The target was an acyl-CoA thioesterase from Pseudonocardiaceae: MADPRAAHVHRVRVRPVDCDRQGIVHASRYPVFFEAAMVEALRSLLGSYKELEKHGIDFVMAETSIRYLAPARFDDLIRIGVRVRTLGTTTLTMGFDADVDGTPVATGWNRYVSFGTPELRSTPIPEDFRRVLERRPAPGRSATRSVPAPRR

The starting design was a 74-residue minibinder: GYTPAFVLKYVHNQYVLRYLEKKGFKGGVISFSLSVDEITDFYRKLYDKFSDNFKRGDFSDSELEAADEFSKQL

Here is the predicted structure of the unmutated complex.
């Protein structure tokens, strides 16, 4: 069961391409799953991914940490709770908790930099994005604290 | 074609994924970190190399592949 404090819940049906020969999800797939979950969370919060382009920015992943808790297998439905953990002037940290039928399989966080294109430098998170992201307060760490929270 | 915004995102994501595959798994954790300066340098090198595409606002399939291949040198 996804964490009820999540800002967004993303679902992934595990496919053969996601697995090793024993049908267990490769560890390297979770960064891909979490990035997809982040993109959909931003779409849900901001209405359209084109809003980033309108502001001349992208959220560029600068840091990630992902801890594996239990295997997920072919045809499992992985649920990924996404939450906003922290907001700095130019940074956004998203937390992720993945489960299969309520059993935790992975947890982690990604830190993103608000990056101006074409200026090619970090830039403050646009105020209208900040207001939306702040209205979904980052829940405290889950009781299953498996990955240290990033600095703010 | 592909927009510049898509190409930058795609190429950066591919770079991160290759990095994570090479670093492997340590203690049940995968991690990755780049500084803002490293991100800036990565994007500036792509922008300089593909400046016509960024000015035109479009990448073809082969130009996307070339940008991804170029990123392997970074």
């Amino acid at each position: 069961m996804a964490d009820p404090r999540a800002a967004h819940v993303h679902r992934v049906r595990v496919r053969p391409v996601d697995c090793d020969r024993q049908g267990i999800v490769h560890a390297s797939r979770y960064p891909v799953f979490f990035e997809a979950a982040m993109v959909e969370a931003l779409r849900s919060l901001l209405g359209s991914y084109k809003e980033l382009e309108k502001h001349g920015i992208d959220f560029v992943m600068a840091e990630t940490s992902i801890r594996y808790l239990a295997p997920a297998r072919f045809d499992d439905l992985i649920r990924i709770g996404v939450r906003v953990r922290t907001l700095g002037t130019t940074t956004l940290t998203m937390g992720f908790d993945a489960d299969v039928d309520g059993t935790p399989v992975a947890t982690g966080w990604n830190r993103y930099v608000s990056f101006g294109t074409p200026e090619l430098r970090s830039t403050p998170i646009p105020e209208d994005f900040r207001r939306v992201l702040e209205r979904r307060p980052a829940p405290g760490r889950s009781a299953t604290r498996s990955v240290p929270a990033p600095r703010r | 074609g592909y927009t510049p915004a898509f190409v930058l995102k795609y190429v950066h994501n591919q770079y991160v994924l290759r990095y994570l595959e090479k670093k492997g798994f340590k203690g049940g954790v995968i991690s990755f970190s780049l500084s803002v300066d490293e991100i800036t340098d990565f994007y500036r090198k792509l922008y300089d190399k593909f400046s016509d595409n960024f000015k035109r606002g479009d990448f073809s399939d082969s130009e996307l592949e070339a940008a991804d291949e170029f990123s392997k040198q970074l």

The site centered on an exposed target strand running through Ala62, Thr64, Ile66 and Tyr68, which paired with a binder strand through backbone hydrogen bonds. The binder's first helix lay against target Pro31, Val32, Glu35 and Asp58, while its second covered a nonpolar patch formed by target Val60, Val113, Phe115 and Leu120. All structures and binding outcomes here came from computation, not experiment.

## Variant 1: position 47

The starting design served as the first running best. This variant put isoleucine in place of binder Tyr47, which rested against target Leu120 from the second helix. Upon this mutation, the complex was predicted to form about as readily, and tyrosine stayed. Isoleucine still touched Leu120, suggesting that the contact did not require a ring.

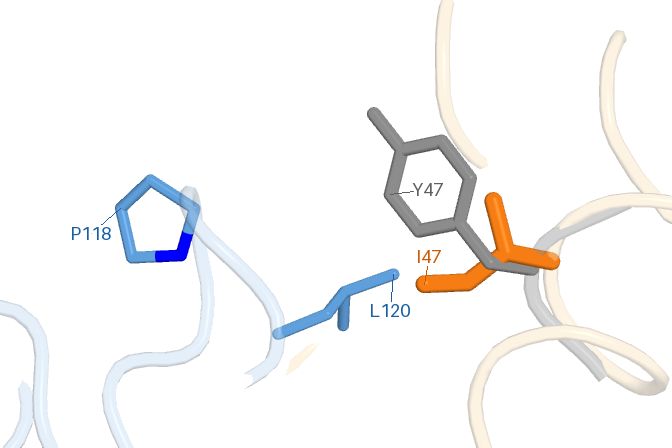
Isoleucine (orange) in place of binder Tyr47 (gray), with target Pro118 and Leu120 (blue). Dashes in these pictures mark polar contacts in a single prediction; the text counts only contacts that most of the models share.

## Variant 2: position 40

Phenylalanine went in place of binder Thr40, a second-helix residue touching target Phe115. Applied to the running best, the mutation disfavored predicted binding and was dropped. No reliable bound structure emerged, but the ring may have been too large for the space.

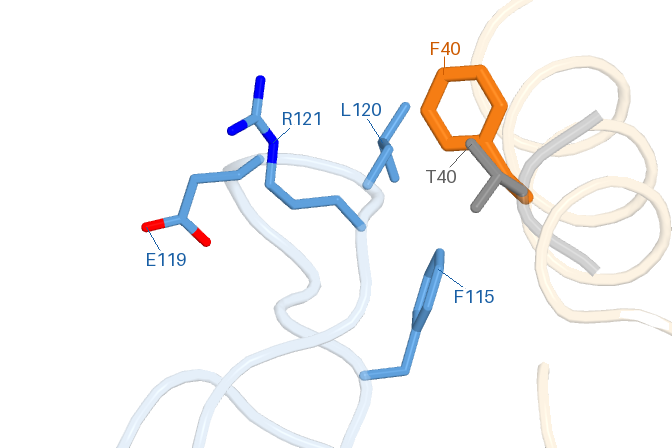
Phenylalanine in place of binder Thr40, with target Phe115 and Leu120.

## Variant 3: position 9

Valine went in place of binder Lys9, which reached from the first helix to form salt bridges with target Glu35 and Asp58 and a hydrogen bond to the Phe59 backbone. With valine, the binder's modelled hold loosened greatly, and lysine stayed. The binder could not be placed with confidence, probably because a short, uncharged side chain could not satisfy this acidic pocket.

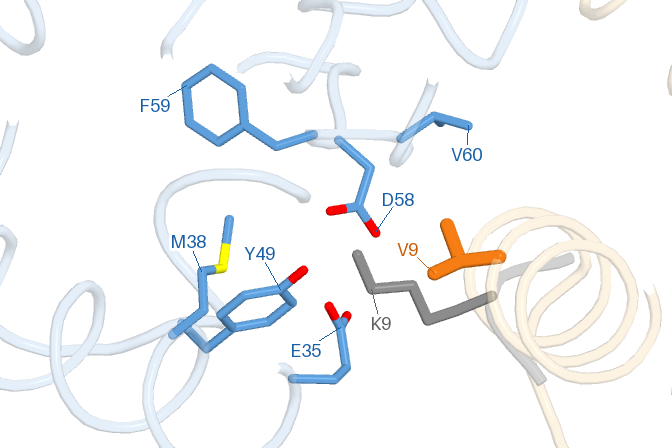
Valine in place of binder Lys9, with target Glu35, Asp58 and Phe59.

## Variant 4: positions 9 and 29

Valine in place of binder Lys9 was now joined by aspartate in place of Val29, a strand residue lying against target Arg67. Swapped into the running best, the pair impaired predicted binding and was discarded. The loss was smaller than with valine alone, perhaps because aspartate attracted Arg67, though there was no dependable structure to confirm this.

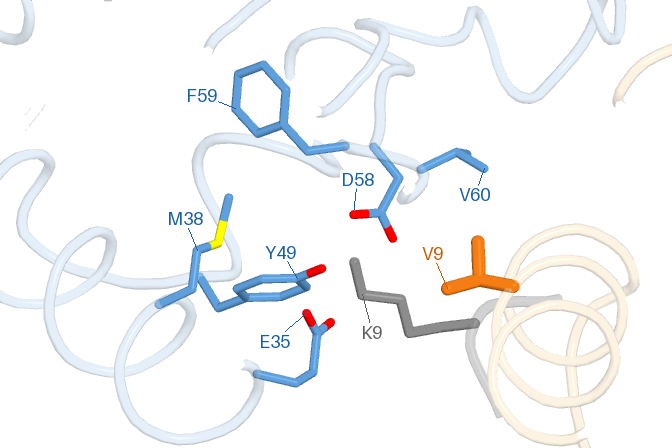
Valine in place of binder Lys9, with target Glu35, Tyr49 and Asp58.

## Variant 5: position 33

Lysine went in place of Ser33, which touched target Glu63 from the binder's strand. Upon this mutation, the complex was predicted to form more readily, and the variant became the running best. Lysine kept that contact, while binder Lys9 gained one with target Tyr49. A positive charge near Glu63 may have helped, although no salt bridge appeared.

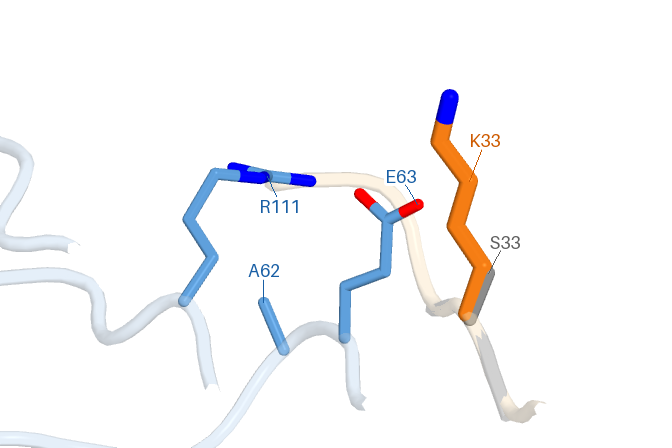
Lysine in place of binder Ser33, with target Glu63 and Arg111.

## Variant 6: positions 30 and 32

The binder's strand received tyrosine in place of Ile30 and glutamate in place of Phe32. The old side chains touched target Tyr68 and Ala62, respectively, and their backbones paired with target Ile66 and Thr64. Applied to the running best, the mutations strongly disfavored predicted binding, and neither was kept. The bound arrangement was uncertain. Burying a charge beside Ala62 was a plausible cause, but the two effects could not be separated.

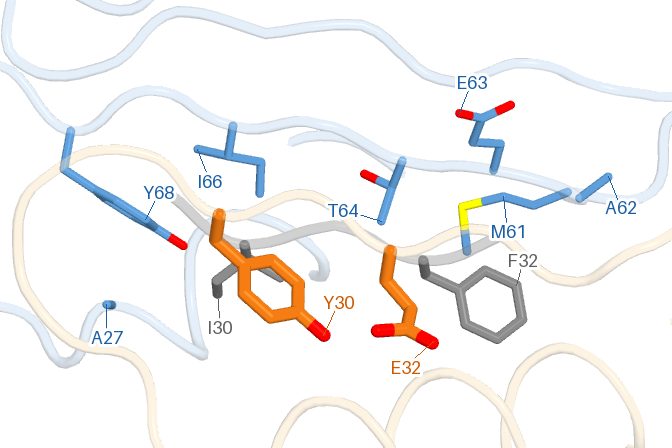
Tyrosine and glutamate in place of binder Ile30 and Phe32, with target Ala62, Thr64, Ile66 and Tyr68.

## Variant 7: positions 25 and 29

Histidine went in place of binder Phe25, a loop residue touching target Ala27 and Tyr68, and glutamate in place of Val29, beside target Arg67. With both, the modelled hold was essentially unchanged, and the running best stood. Histidine touched only Ala27, while glutamate added a salt bridge to Arg67. A loss and a gain may have cancelled, or both may have mattered little.

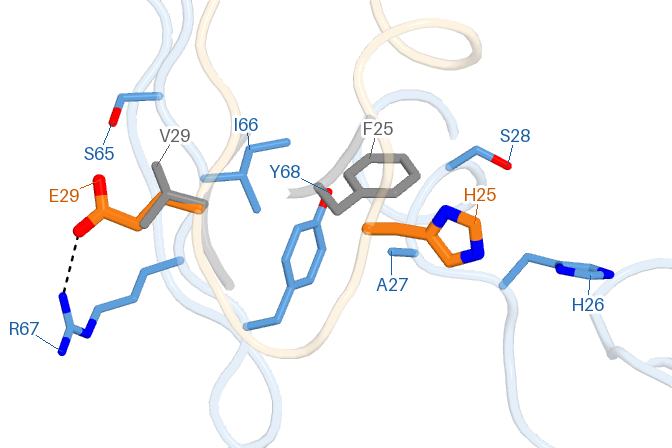
Histidine and glutamate in place of binder Phe25 and Val29, with target Ala27, Arg67 and Tyr68.

## Variant 8: position 32

Histidine went in place of binder Phe32, which lay on target Ala62 and paired with the Thr64 backbone. Swapped into the running best, it severely impaired predicted binding and was rejected. No trustworthy complex emerged, suggesting that a smaller, polar ring could not stand in for the hydrophobic one.

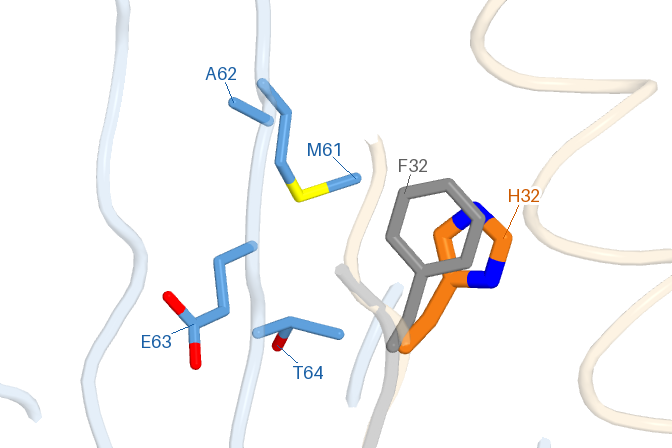
Histidine in place of binder Phe32, with target Ala62 and Thr64.

## Variant 9: positions 32 and 34

This variant put valine in place of binder Phe32 and methionine in place of Leu34. Both old residues met target Ala62, the first by packing and the second through the backbone. Upon these mutations, the complex was predicted to form far less readily, and the pair was dropped. Its geometry was unresolved. Valine may have left a cavity, though this variant alone could not assign the blame.

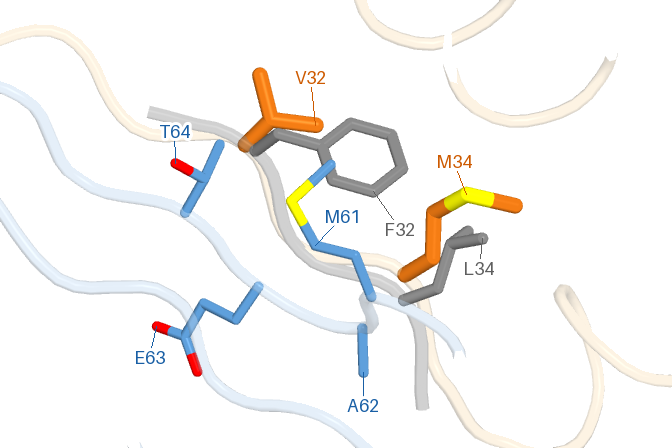
Valine and methionine in place of binder Phe32 and Leu34, with target Ala62 and Thr64.

## Variant 10: positions 30 and 36

Phenylalanine went in place of binder Ile30, beside target Tyr68, and leucine in place of Val36, which touched target Val113 from the second helix. Applied to the running best, the pair was about neutral for predicted binding and was not adopted. Phenylalanine added contacts with target Ala27 and Ser28, leucine shifted to target Ser122, and binder Leu20 lost touch with target Thr64. Both positions apparently had room for larger nonpolar groups.

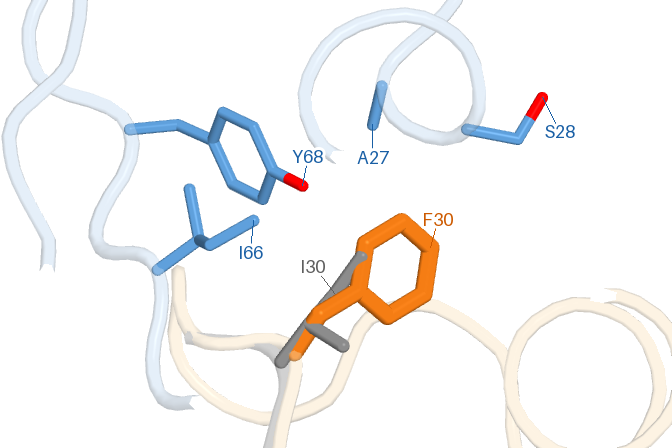
Phenylalanine in place of binder Ile30, with target Ala27, Ser28 and Tyr68.

## Variant 11: positions 9 and 20

The binder's first helix received arginine in place of Lys9, then engaging target Tyr49, Asp58 and Phe59, and histidine in place of Leu20, which touched target Pro31 and Thr64. With these mutations, the modelled hold loosened, and neither was kept. Arginine bridged target Glu35 and Asp58 and still met Tyr49, but lost the Phe59 backbone bond, while histidine retained only Pro31. Either loss might have outweighed the added salt bridge.

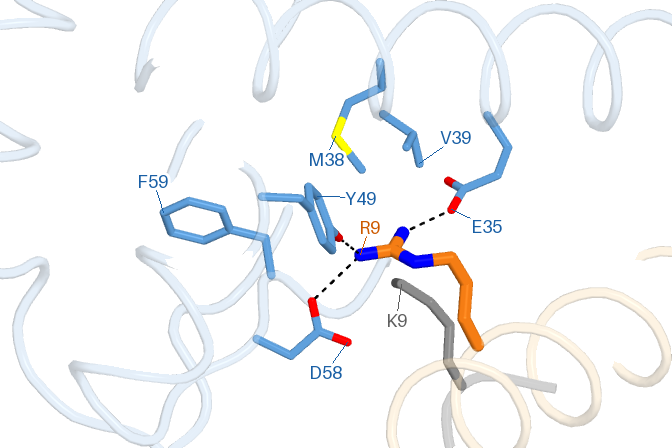
Arginine in place of binder Lys9, with target Glu35, Tyr49, Asp58 and Phe59.

## Variant 12: position 39

Tyrosine went in place of binder Ile39, a second-helix residue nestled among target Val60, Ala62 and Phe115. Swapped into the running best, it impaired predicted binding, so isoleucine stayed. The binder's placement was unreliable, but this nonpolar hollow probably suited neither the bulk nor the hydroxyl of tyrosine.

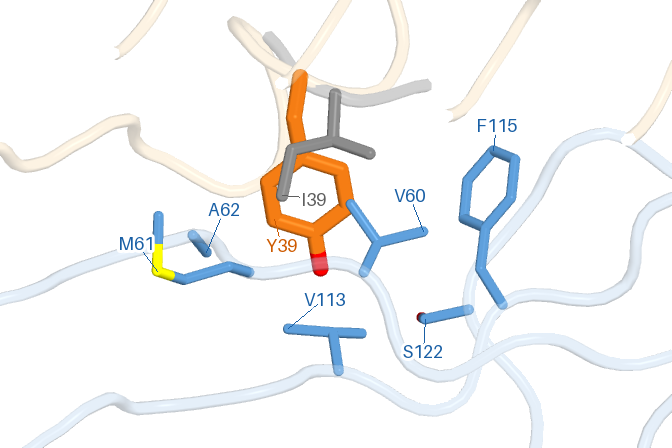
Tyrosine in place of binder Ile39, with target Val60, Ala62 and Phe115.

## Variant 13: position 30

Leucine went in place of binder Ile30, which touched target Tyr68 and paired with the Ile66 backbone. Upon this mutation, the complex was predicted to form more readily, giving a new running best. Leucine preserved both interactions and also reached target Pro31. Moving the branch one carbon outward probably improved the fit without adding volume.

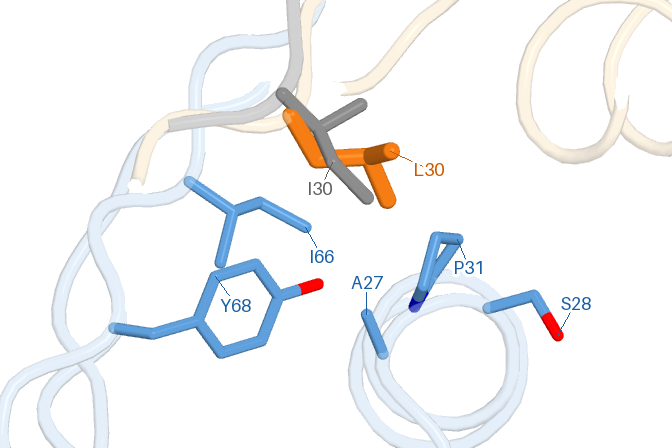
Leucine in place of binder Ile30, with target Pro31, Ile66 and Tyr68.

## Variant 14: position 33

Isoleucine went in place of binder Lys33, which lay against target Glu63. Applied to the running best, the mutation disfavored predicted binding and was dropped. The contact persisted, so the cost may have come from setting a nonpolar group against a charged surface.

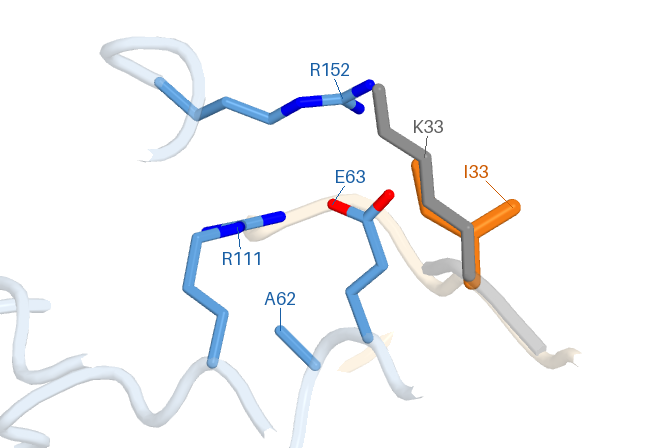
Isoleucine in place of binder Lys33, with target Glu63 and Arg111.

## Variant 15: position 34

Methionine went in place of binder Leu34, whose backbone bonded to that of target Ala62. With methionine, the modelled hold tightened, and the variant became the running best. The contacts were the same and did not explain the gain. The result did point to valine at position 32 as the likelier problem in variant 9.

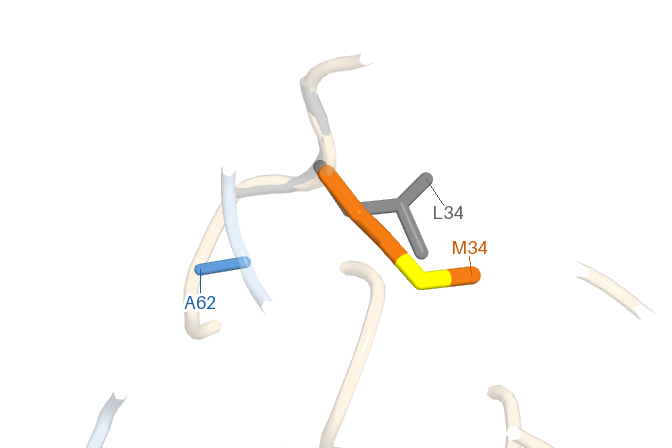
Methionine in place of binder Leu34, with target Ala62.

## Variant 16: positions 17 and 43

Phenylalanine went in place of binder Leu17, which touched target Val32 from the first helix, and leucine in place of Tyr43, which touched target Val60, Phe115 and Leu120 from the second. Swapped into the running best, the pair boosted predicted binding, and both were carried forward.

Phenylalanine spread across target Pro31, Val32 and Glu35, whereas leucine retained only Phe115. Binder Asn13 gained a hydrogen bond to target Glu35, and binder Lys9 moved its salt bridge from target Asp58 to Glu35. Closer seating of the first helix was a plausible reason, but neither mutation was tested alone.

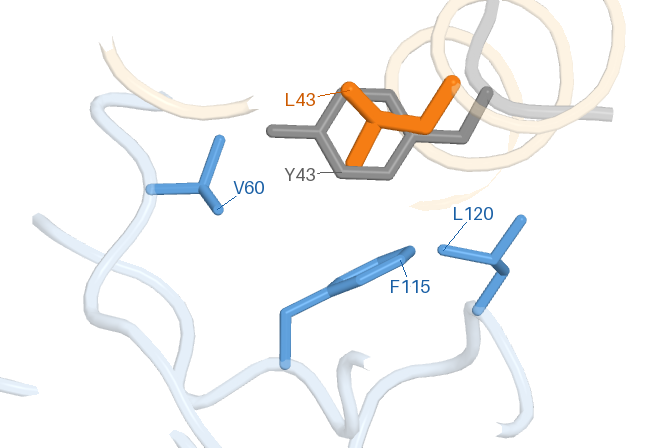
Leucine in place of binder Tyr43, with target Val60, Phe115 and Leu120.

## Variant 17: position 33

Serine returned in place of binder Lys33, which touched target Glu63 and lay near the like charge of target Arg111. Upon this reversal, the complex was predicted to form about as readily, and lysine stayed. Serine still met Glu63, while binder Lys9 lost its hydrogen bond to target Tyr49. The earlier advantage of lysine at position 33 apparently depended on the surrounding sequence.

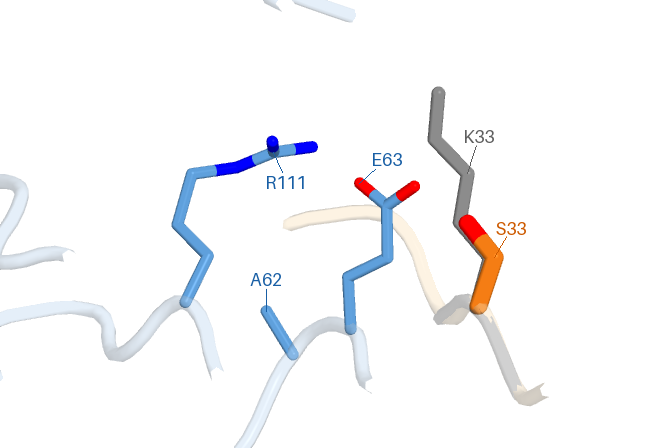
Serine in place of binder Lys33, with target Glu63 and Arg111.

## Variant 18: position 44

Proline went in place of binder Arg44, a second-helix residue that touched target Leu120, hydrogen-bonded to its backbone and sat near target Arg121. Applied to the running best, the mutation strongly disfavored predicted binding and was rejected. Proline still touched Leu120 but lost the hydrogen bond, while binder Lys9 regained its salt bridge to target Asp58. Lacking a backbone amide hydrogen, proline probably also disturbed the helix.

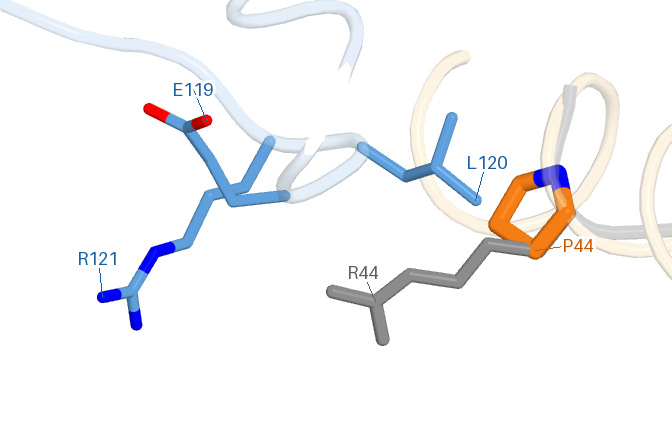
Proline in place of binder Arg44, with target Leu120 and Arg121.

## The overall best design

Variant 16 was the overall best, with far better predicted binding than the start: GYTPAFVLKYVHNQYVFRYLEKKGFKGGVLSFKMSVDEITDFLRKLYDKFSDNFKRGDFSDSELEAADEFSKQL

It carried phenylalanine in place of Leu17, leucine in place of Ile30, lysine in place of Ser33, methionine in place of Leu34 and leucine in place of Tyr43, and its interface was modelled with confidence.

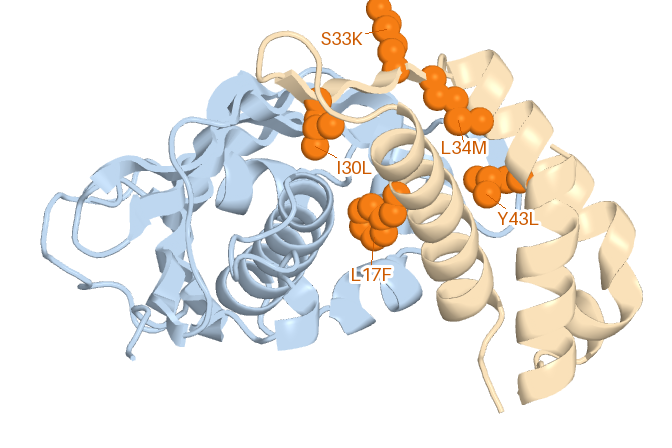
The final complex, with the target pale blue, the binder pale orange and side chains that differ from the start as orange spheres.

The predictions favored a binder strand paired with the target from Ala62 to Tyr68, carrying phenylalanine at position 32, leucine at 30, methionine at 34 and a polar residue, lysine or serine, at 33. In the binder's first helix, they favored lysine at 9 for the acidic pocket around target Glu35 and Asp58. Phenylalanine at 17 was supported only together with leucine at 43. In the second helix, they favored the modestly sized Ile39 and Thr40 against target Phe115, and Arg44 beside target Leu120, while position 47 accepted tyrosine or isoleucine.

The predictions argued most strongly against valine at binder position 9, smaller or polar residues at 32, and proline at 44. They also disfavored bulky aromatic rings at 39 and 40, and isoleucine at 33 against the target's charged surface.